# A helical minibinder for a Planctomycetota amino-acid acetyltransferase

The starting design is a 73-residue minibinder that lays its second and third helices across several strands and loops of its target, an amino-acid acetyltransferase from Planctomycetota. All structures and effects on binding described here are computed rather than measured.

Target sequence, possibly one domain of the protein: MDDSIPPDPAPQPSQSSQTQPANEPFIEGSFPTGVTIRQALPSDAAAIHALLRPYVVQRQLLSRTEAEVIELTRHGFMAVRTVEDREQCIGFAAIEIYSAKLAELLSLAVHHDYRNVGVGKALVESCVGRARDLGVMEVMAISSSELFFQTCGFDYSLPDQKKAFFCQLRPRHPT

Starting design: MSFEEQMEDLVKKTSALSPEQEKKMIDLYNKAKKVAKEELQKLDKEEGGEEKYIKSKNFMVYNLTIMYHIIMQ

Predicted structure:
């Protein structure tokens, strides 16, 4: 239905193809062992910022300063893997509370080696759970990843919800 | 000029943003979100504001989607 909708802020390296950067086979999988989801803290901001950078460079997420990332940690969650007693950040997502009625899920990123094995879904579920606990009426996401968000329980909010349609008259990216 | 007019103007002038234009657009995007947040928070204080909420949400999503498209082109 909306396959031509511009992708999420973290698009694939090619906007017109489904090529994934890691070149791994698509794996519908169980949640990886040794990975946990926890509340992000302001002290995690540097690690989160580093996780987000490849997606920002590839025009898949909007650029944010470390100070802006610190603010996201208030209602943000990390996926972490412990290596030699140190936590490695392998995923992040946050919500921004707009009002008692609306929050937005944003900055969803998963380390390329851990994509498509349930980390993204677990992060989204943690964010939605936080919004629910805060009494927020609904959570929105603006994304090209329709199927993924539908598996997370998101859908279009109205039958006649307005959509932006685009006709590409020349290549989107010159490369 | 209004936020919507600023967005329409950028679309007309270019299909690709320079680094400076991209930063300005991201700043406008963040400012638009702050304004929308303030409007939605005012509606939390109003009784019977469901129609106004739906209208504000739809307008915000429409504008943010267009801004996102311009930035990510």
């Amino acid at each position: 239905m909306d396959d031509s909708i511009p992708p999420d802020p973290a698009p694939q390296p090619s906007q017109s193809s489904q090529t994934q950067p890691a070149n791994e086979p698509f794996i519908e999988g169980s949640f990886p062992t040794g990975v946990t989801i926890r509340q992000a803290l302001p002290s995690d901001a540097a690690a989160i910022h580093a996780l987000l950078r490849p997606y920002v460079v590839q025009r898949q997420l909007l650029s944010r300063t470390e100070a802006e990332v610190i603010e996201l940690t208030r209602h943000g969650f990390m996926a972490v893997r412990t290596v030699e007693d140190r936590e490695q950040c392998i995923g992040f997502a946050a919500i921004e509370i707009y009002s008692a009625k609306l929050a937005e899920l944003l900055s969803l990123a998963v380390h390329h080696d851990y994509r498509n094995v349930g980390v993204g879904k677990a992060l989204v579920e943690s964010c939605v759970g936080r919004a629910r606990d805060l009494g927020v009426m609904e959570v929105m996401a603006i994304s090209s990843s329709e199927l993924f968000f539908q598996t997370c329980g998101f859908d279009y909010s109205l039958p006649d919800q307005k959509k932006a349609f685009f006709c590409q008259l020349r290549p989107r990216h010159p490369t | 000029m209004s936020f919507e007019e600023q967005m329409e103007d950028l679309v007309k002038k270019t299909s690709a943003l320079s680094p400076e234009q991209e930063k300005k657009m991201i700043d406008l995007y963040n400012k638009a979100k702050k304004v929308a947040k303030e409007e939605l928070q005012k509606l939390d204080k109003e009784e019977g504001g469901e129609e106004k909420y739906i209208k504000s949400k739809n307008f915000m999503v429409y504008n943010l989607t267009i801004m996102y498209h311009i930035i990510m082109q």

In helix 2, binder Lys33, Lys37 and Leu40 line up against target Tyr98, while binder Asp44 meets the turn at target Ala100. Helix 3 runs from target Glu138, held by binder Tyr53 and Lys57, to the loop carrying target Leu62, where side chains from both helices gather.

Each variant is made from and compared with the baseline, the best design up to that point. Replacements are always in the binder.

## The helices against the target's strands

What happens on changing Tyr53 to Met?

Prediction: The modelled interface deteriorates. Tyr53, in helix 3, rests against target Lys101, Leu102, Met137 and Glu138, hydrogen bonding to Glu138 and the Lys101 backbone. The variant has no reliable pose, perhaps because methionine supplies neither the flat ring nor the hydroxyl. Tyrosine stays.

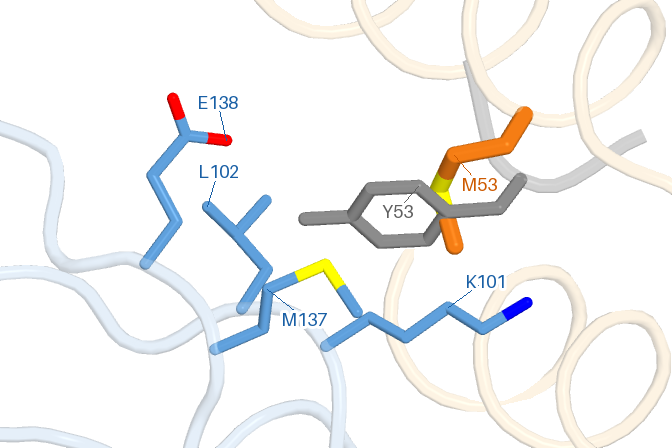
Binder Tyr53 to Met, with the old side chain in gray, the new one in orange, and target Lys101, Leu102, Met137 and Glu138 in blue. Here and below, any dashes link polar atoms that lie close in one sampled model; the text counts only contacts that most of the models share.

How does the design respond to Val61 to Gly?

Prediction: Computed affinity decreases. Val61 only grazes target Met140 and Gln161, yet with glycine the binder can no longer be placed with confidence. Glycine makes a backbone more flexible, so the cost may come from loosening the middle of helix 3. The baseline keeps valine.

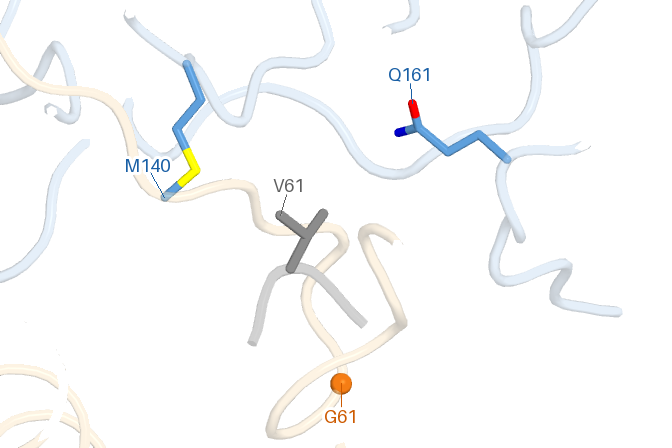
Val61 to Gly, laid onto the baseline's pose, with target Met140 and Gln161.

What do Leu40 to Phe, Tyr68 to Arg and Met72 to Ile do together?

Prediction: The combination is predicted to be tolerated, with no clear gain, and is not carried forward. Binder Phe40 keeps leucine's contact with target Tyr98 and adds Leu102. Binder Arg68 leaves the tyrosine's partners, target Gln60 and Leu62, for salt bridges with Asp3 and Glu104 and a hydrogen bond to the Ile142 backbone. Binder Ile72 adds target Gln60 to methionine's loop contacts, but binder Gln41 lets go of target Tyr98 and Ser99. These gains and losses may cancel.

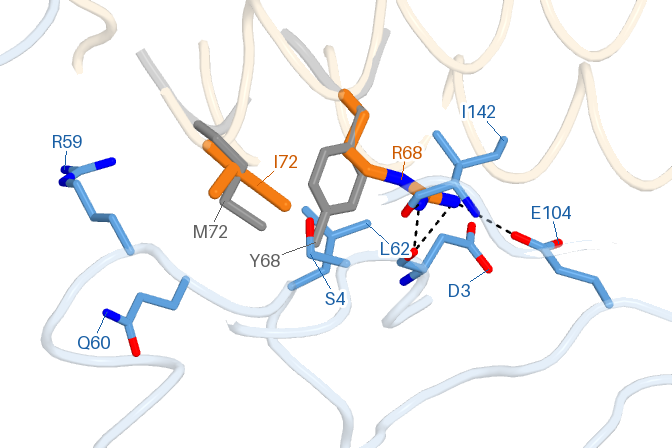
Met72 to Ile and Tyr68 to Arg, with target Asp3, Arg59, Gln60, Leu62, Glu104 and Ile142.

What about Leu40 to Val on its own?

Prediction: The modelled interaction gets weaker, so leucine remains. Leu40 leans from helix 2 onto target Tyr98, and the valine variant finds no dependable placement. Since phenylalanine is accommodated in the previous combination, reach may matter here: valine is shorter than either, and its branching near the backbone suits a helix less well.

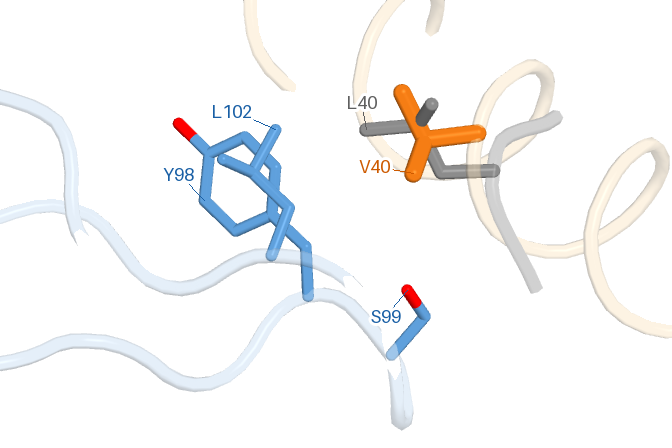
Leu40 to Val beside target Tyr98, Ser99 and Leu102.

## The two ends of the contact face

What follows from Tyr68 to Lys?

Prediction: Computed affinity increases, and this variant becomes the baseline. Tyr68, late in helix 3, touches target Leu62 and hydrogen bonds to the Gln60 backbone. Lysine keeps only the Leu62 contact, and binder His69 also loses its hydrogen bond to target Arg172, so the contacts do not explain the gain. A flexible, positive side chain may suit a site near acidic target Glu104, although arginine brings no net benefit in the earlier combination.

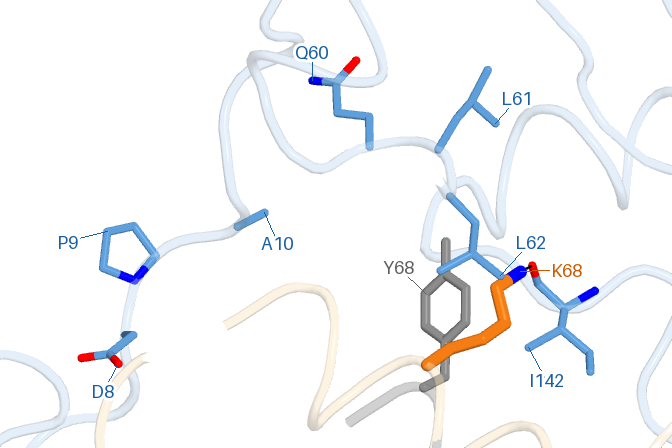
Tyr68 to Lys among target residues including Gln60, Leu61, Leu62 and Ile142.

How do Ser15 to Ala, Ala32 to Phe and Ile71 to Leu fare as a set?

Prediction: The set is predicted to be damaging and is dropped. Binder position 15, in a loop, loses a faint touch on target Arg170, while position 32 has no stable target contact either way. Leu71, like isoleucine, meets target Leu62 and bonds through its backbone to Arg59. Farther off, binder Asp44 gains a hydrogen bond to target Ser99, but binder Tyr53 slips off target Leu102 and Met137. That slip may contribute, though it cannot be traced to one replacement.

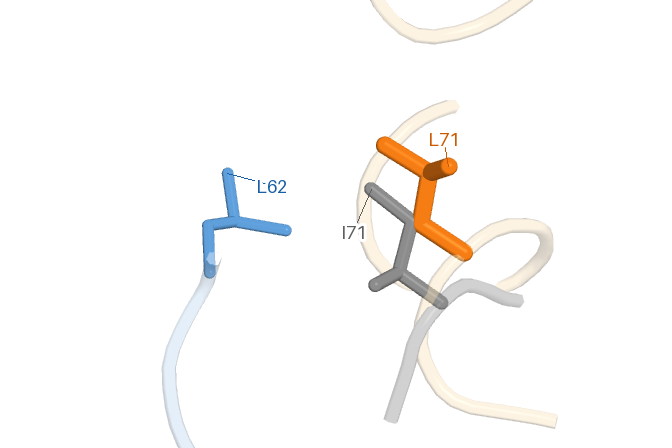
Ile71 to Leu next to target Leu62.

What is the effect of Asp44 to Arg?

Prediction: The modelled interface deteriorates sharply. Asp44, late in helix 2, sits against target Ser99 and Ala100 and hydrogen bonds to the Ala100 backbone. No credible pose emerges with arginine, which is longer, cannot accept that bond through its side chain, and may be repelled by nearby target Lys101. Aspartate is retained.

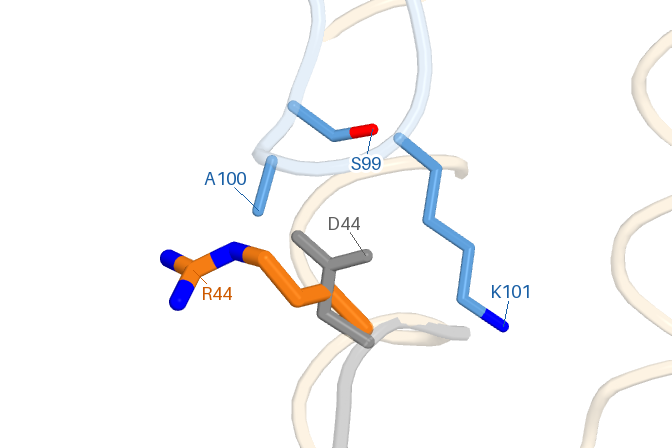
Asp44 to Arg at target Ser99, Ala100 and Lys101.

## Helix 3 and the target's loops

What comes of Asn63 to Asp?

Prediction: The modelled interaction gets much stronger, and Asp63 joins Lys68 in the baseline. Neither side chain at this helix 3 position has a steady target partner, but the binder shifts. Binder Leu40 reaches target Leu102, and binder Glu50 and Ile54 settle on target Met137. Meanwhile binder Tyr53 loses its bond to the target Lys101 backbone, and binder Lys57 leaves target Leu102 and Ser157. The new charge presumably acts indirectly, since the contacts alone do not account for so large a gain.

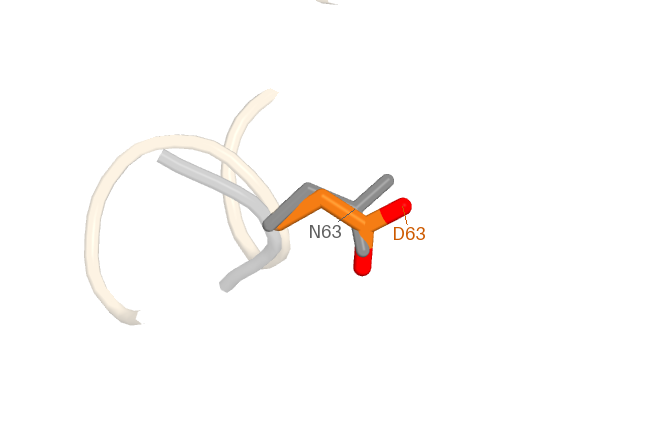
Asn63 to Asp, with no target residue close enough to draw.

Where do Leu17 to Gln, Ile26 to Leu and Met72 to Leu lead?

Prediction: The trio is predicted to be advantageous, and all three enter the baseline. Loop position 17 has no lasting target contact before or after. Binder Leu26 engages target Leu62, which Ile26 no longer holds in the shifted pose. Binder Leu72 covers target Arg59 through Leu62, where methionine meets only Leu61 and Leu62. The salt bridge to target Glu104 passes from binder Lys68 to Lys33, and Lys68 bonds to the target Ile142 backbone. A closer fit around the loop is a plausible cause, but no replacement is tested alone.

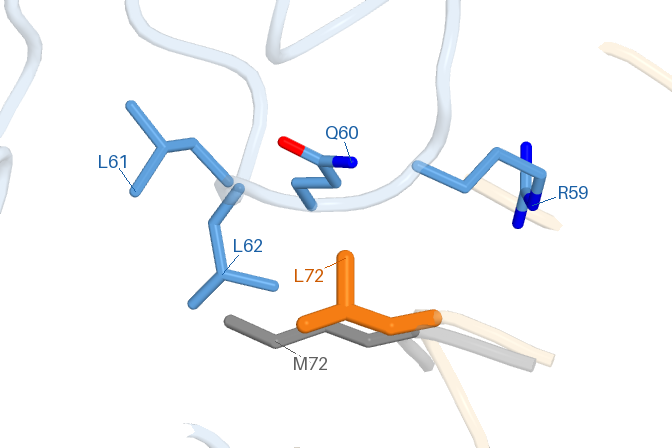
Met72 to Leu along target Arg59, Gln60, Leu61 and Leu62.

What if Lys34 to Glu, Asp44 to Val and Val61 to Ala are combined?

Prediction: Expected affinity decreases steeply, and the baseline stands. Binder Lys34 has no regular target partner, binder Val61 now rests on target Met140, and binder Asp44 pairs its bond to the target Ala100 backbone with a salt bridge to Lys101. The variant's placement is uncertain. Valine can make neither polar interaction, so position 44 is a suspect, though the other replacements may contribute.

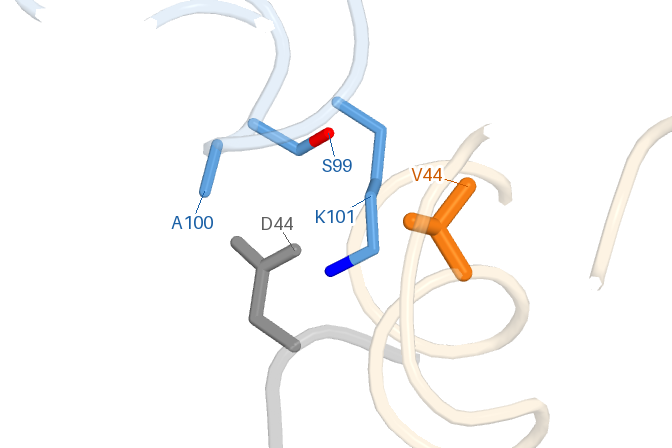
Asp44 to Val, superimposed on the baseline's pose, with target Ser99, Ala100 and Lys101.

How does Leu26 to Trp compare?

Prediction: The modelled interaction weakens, leaving leucine in place. Both side chains reach from helix 2 to target Leu62, so the contacts offer no explanation. The bulky indole may simply fit less comfortably among the other binder residues surrounding that leucine.

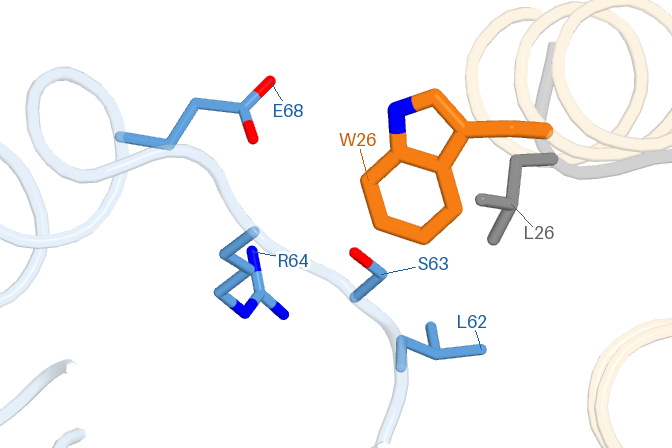
Leu26 to Trp near target Leu62, Ser63, Arg64 and Glu68.

What results from Lys33 to Asn, Asp44 to Gly and Leu72 to Met?

Prediction: Together they are predicted to be severely damaging, and none is kept. The variant has no trustworthy pose. Binder Lys33 forms salt bridges with target Glu96 and Glu104, despite the like charge of nearby Arg64, and neutral asparagine cannot replace them. Glycine removes the carboxylate that holds target Ala100 and Lys101. Methionine, replacing leucine on the target's Arg59 to Leu62 loop, is present in earlier baselines, so the lost charges seem the likelier cause.

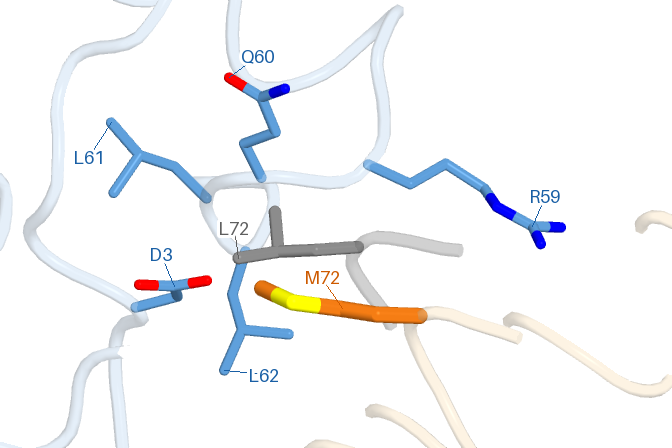
Leu72 to Met with target Asp3, Arg59, Gln60, Leu61 and Leu62.

## The middle of the interface and the binder's C-terminus

What does Val61 to Ala do by itself?

Prediction: Computed affinity is about unchanged, and the baseline retains valine. Where valine sits against target Met140, alanine only brushes Met140 and Ile142. Binder Glu50, Asn58 and Tyr62 pick up contacts with target Lys101, Leu158 and Gln161, respectively. Alanine favors helices, so this result fits the idea that glycine's cost lies in flexibility. It also suggests that alanine alone does not cause the steep loss in the earlier combination.

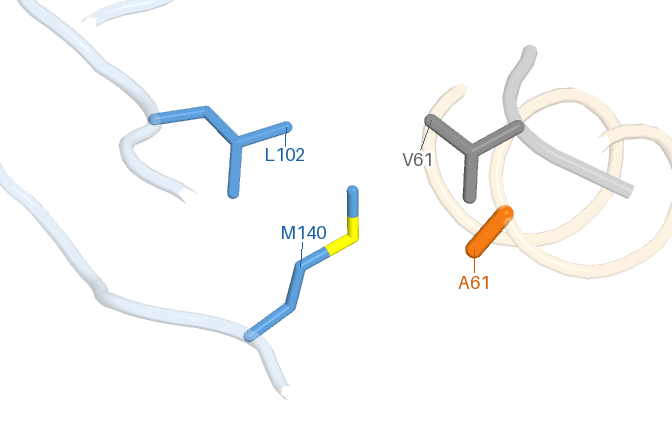
Val61 to Ala facing target Leu102 and Met140.

How does the interface take Lys37 to Phe?

Prediction: The modelled interaction gets far weaker, and lysine stays. Lys37, in helix 2, lies along target Tyr98 and forms a salt bridge with Glu96. The variant cannot be positioned reliably. Phenylalanine could in principle meet the tyrosine ring, but it offers the glutamate no countercharge, which may be the decisive loss.

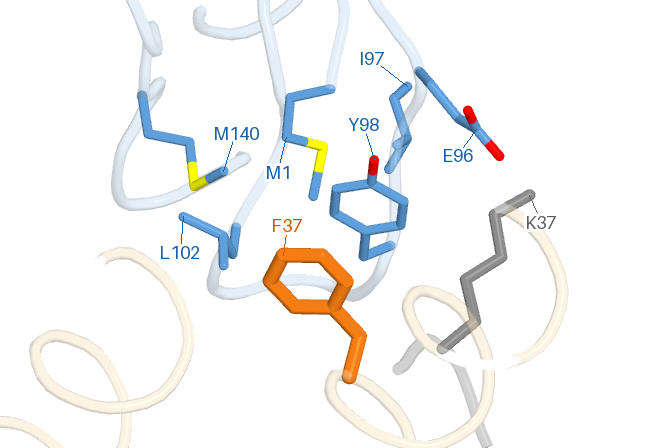
Lys37 to Phe amid target residues including Glu96, Ile97, Tyr98 and Leu102.

And Lys37 to Trp with Glu50 to Ile and Lys68 to Met?

Prediction: Expected affinity decreases greatly, so the baseline is unchanged. No convincing pose remains. The replacements remove binder Lys37's charge beside target Glu96, alter the binder Glu50 contact with target Met137, and take away the Lys68 amine, suited to bonding with the target Ile142 backbone. The result echoes phenylalanine at position 37, but the three effects cannot be separated.

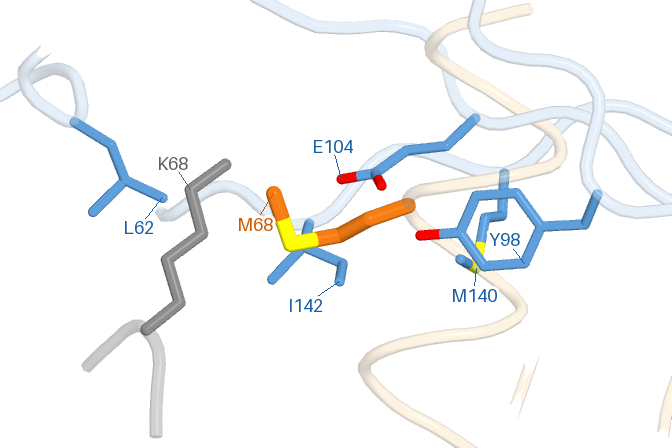
Lys68 to Met, overlaid on the baseline's pose, with target Leu62, Tyr98, Glu104, Met140 and Ile142.

What happens with Asn58 to Tyr?

Prediction: The modelled interface deteriorates, and asparagine is kept. Asn58, in helix 3, hydrogen bonds to target Ser157, whereas tyrosine leans on target Leu158 instead. The new nonpolar contact apparently does not repay the loss of a short polar link.

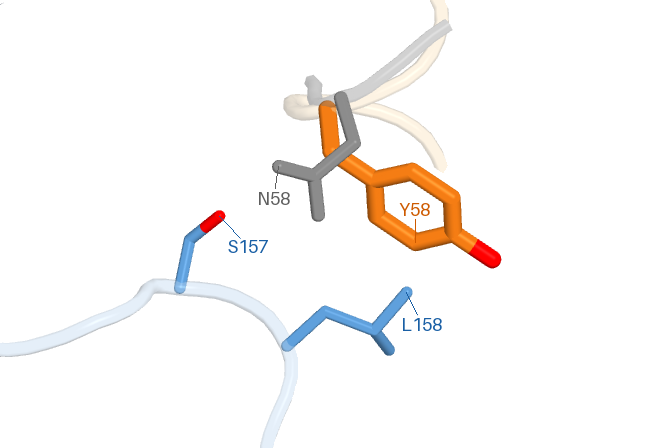
Asn58 to Tyr beside target Ser157 and Leu158.

What is the outcome of Gln73 to Arg?

Prediction: The replacement is predicted to be tolerated, without a clear benefit, and is not adopted. Either residue at the binder's C-terminus hydrogen bonds to target Arg59 through its own backbone, which probably explains why the side chain matters little.

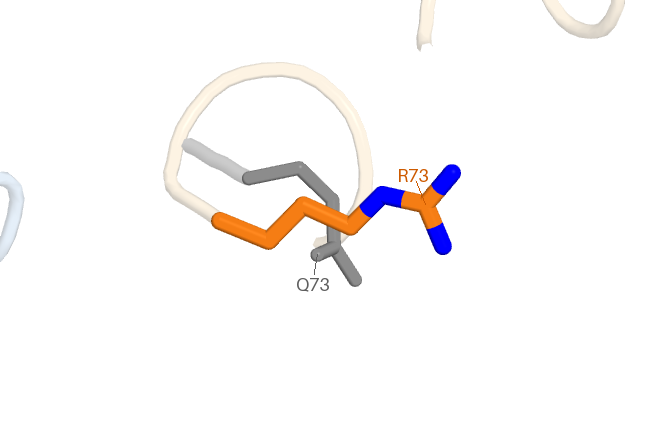
Gln73 to Arg, with no target residue near enough to show.

## The whole interface

The best design carries Leu17 to Gln, Ile26 to Leu, Asn63 to Asp, Tyr68 to Lys and Met72 to Leu. Its interface is modelled with confidence and is predicted to be much better than that of the starting design.

Final design: MSFEEQMEDLVKKTSAQSPEQEKKMLDLYNKAKKVAKEELQKLDKEEGGEEKYIKSKNFMVYDLTIMKHIILQ

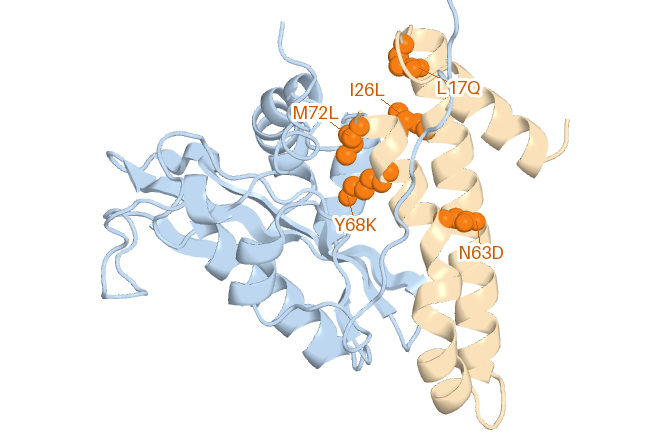
The final complex, with the target in pale blue, the binder in pale orange, and side chains that differ from the start as orange spheres.

The predictions favor a binder that combines matched charges along the target's strands with moderately sized nonpolar groups around its Leu62 loop. On helix 2, that means lysines at 33 and 37 for the acidic patch of target Glu96 and Glu104, a side chain with leucine's reach at 40 for target Tyr98, and aspartate at 44 for target Ala100 and Lys101. On helix 3, they favor Tyr53 and Lys57 at target Glu138, Asn58 at target Ser157, and Lys68 between target Leu62 and Ile142. Binder Leu26, Tyr29, Ile71 and Leu72 surround target Leu62, while binder Asp63 brings a large predicted gain without steady contact.

Alanine at 61 and arginine at 73 appear acceptable. The predictions argue against glycine at 61, methionine at 53, valine at 40, aromatic rings at 26, 37 or 58, and giving up the carboxylate at 44.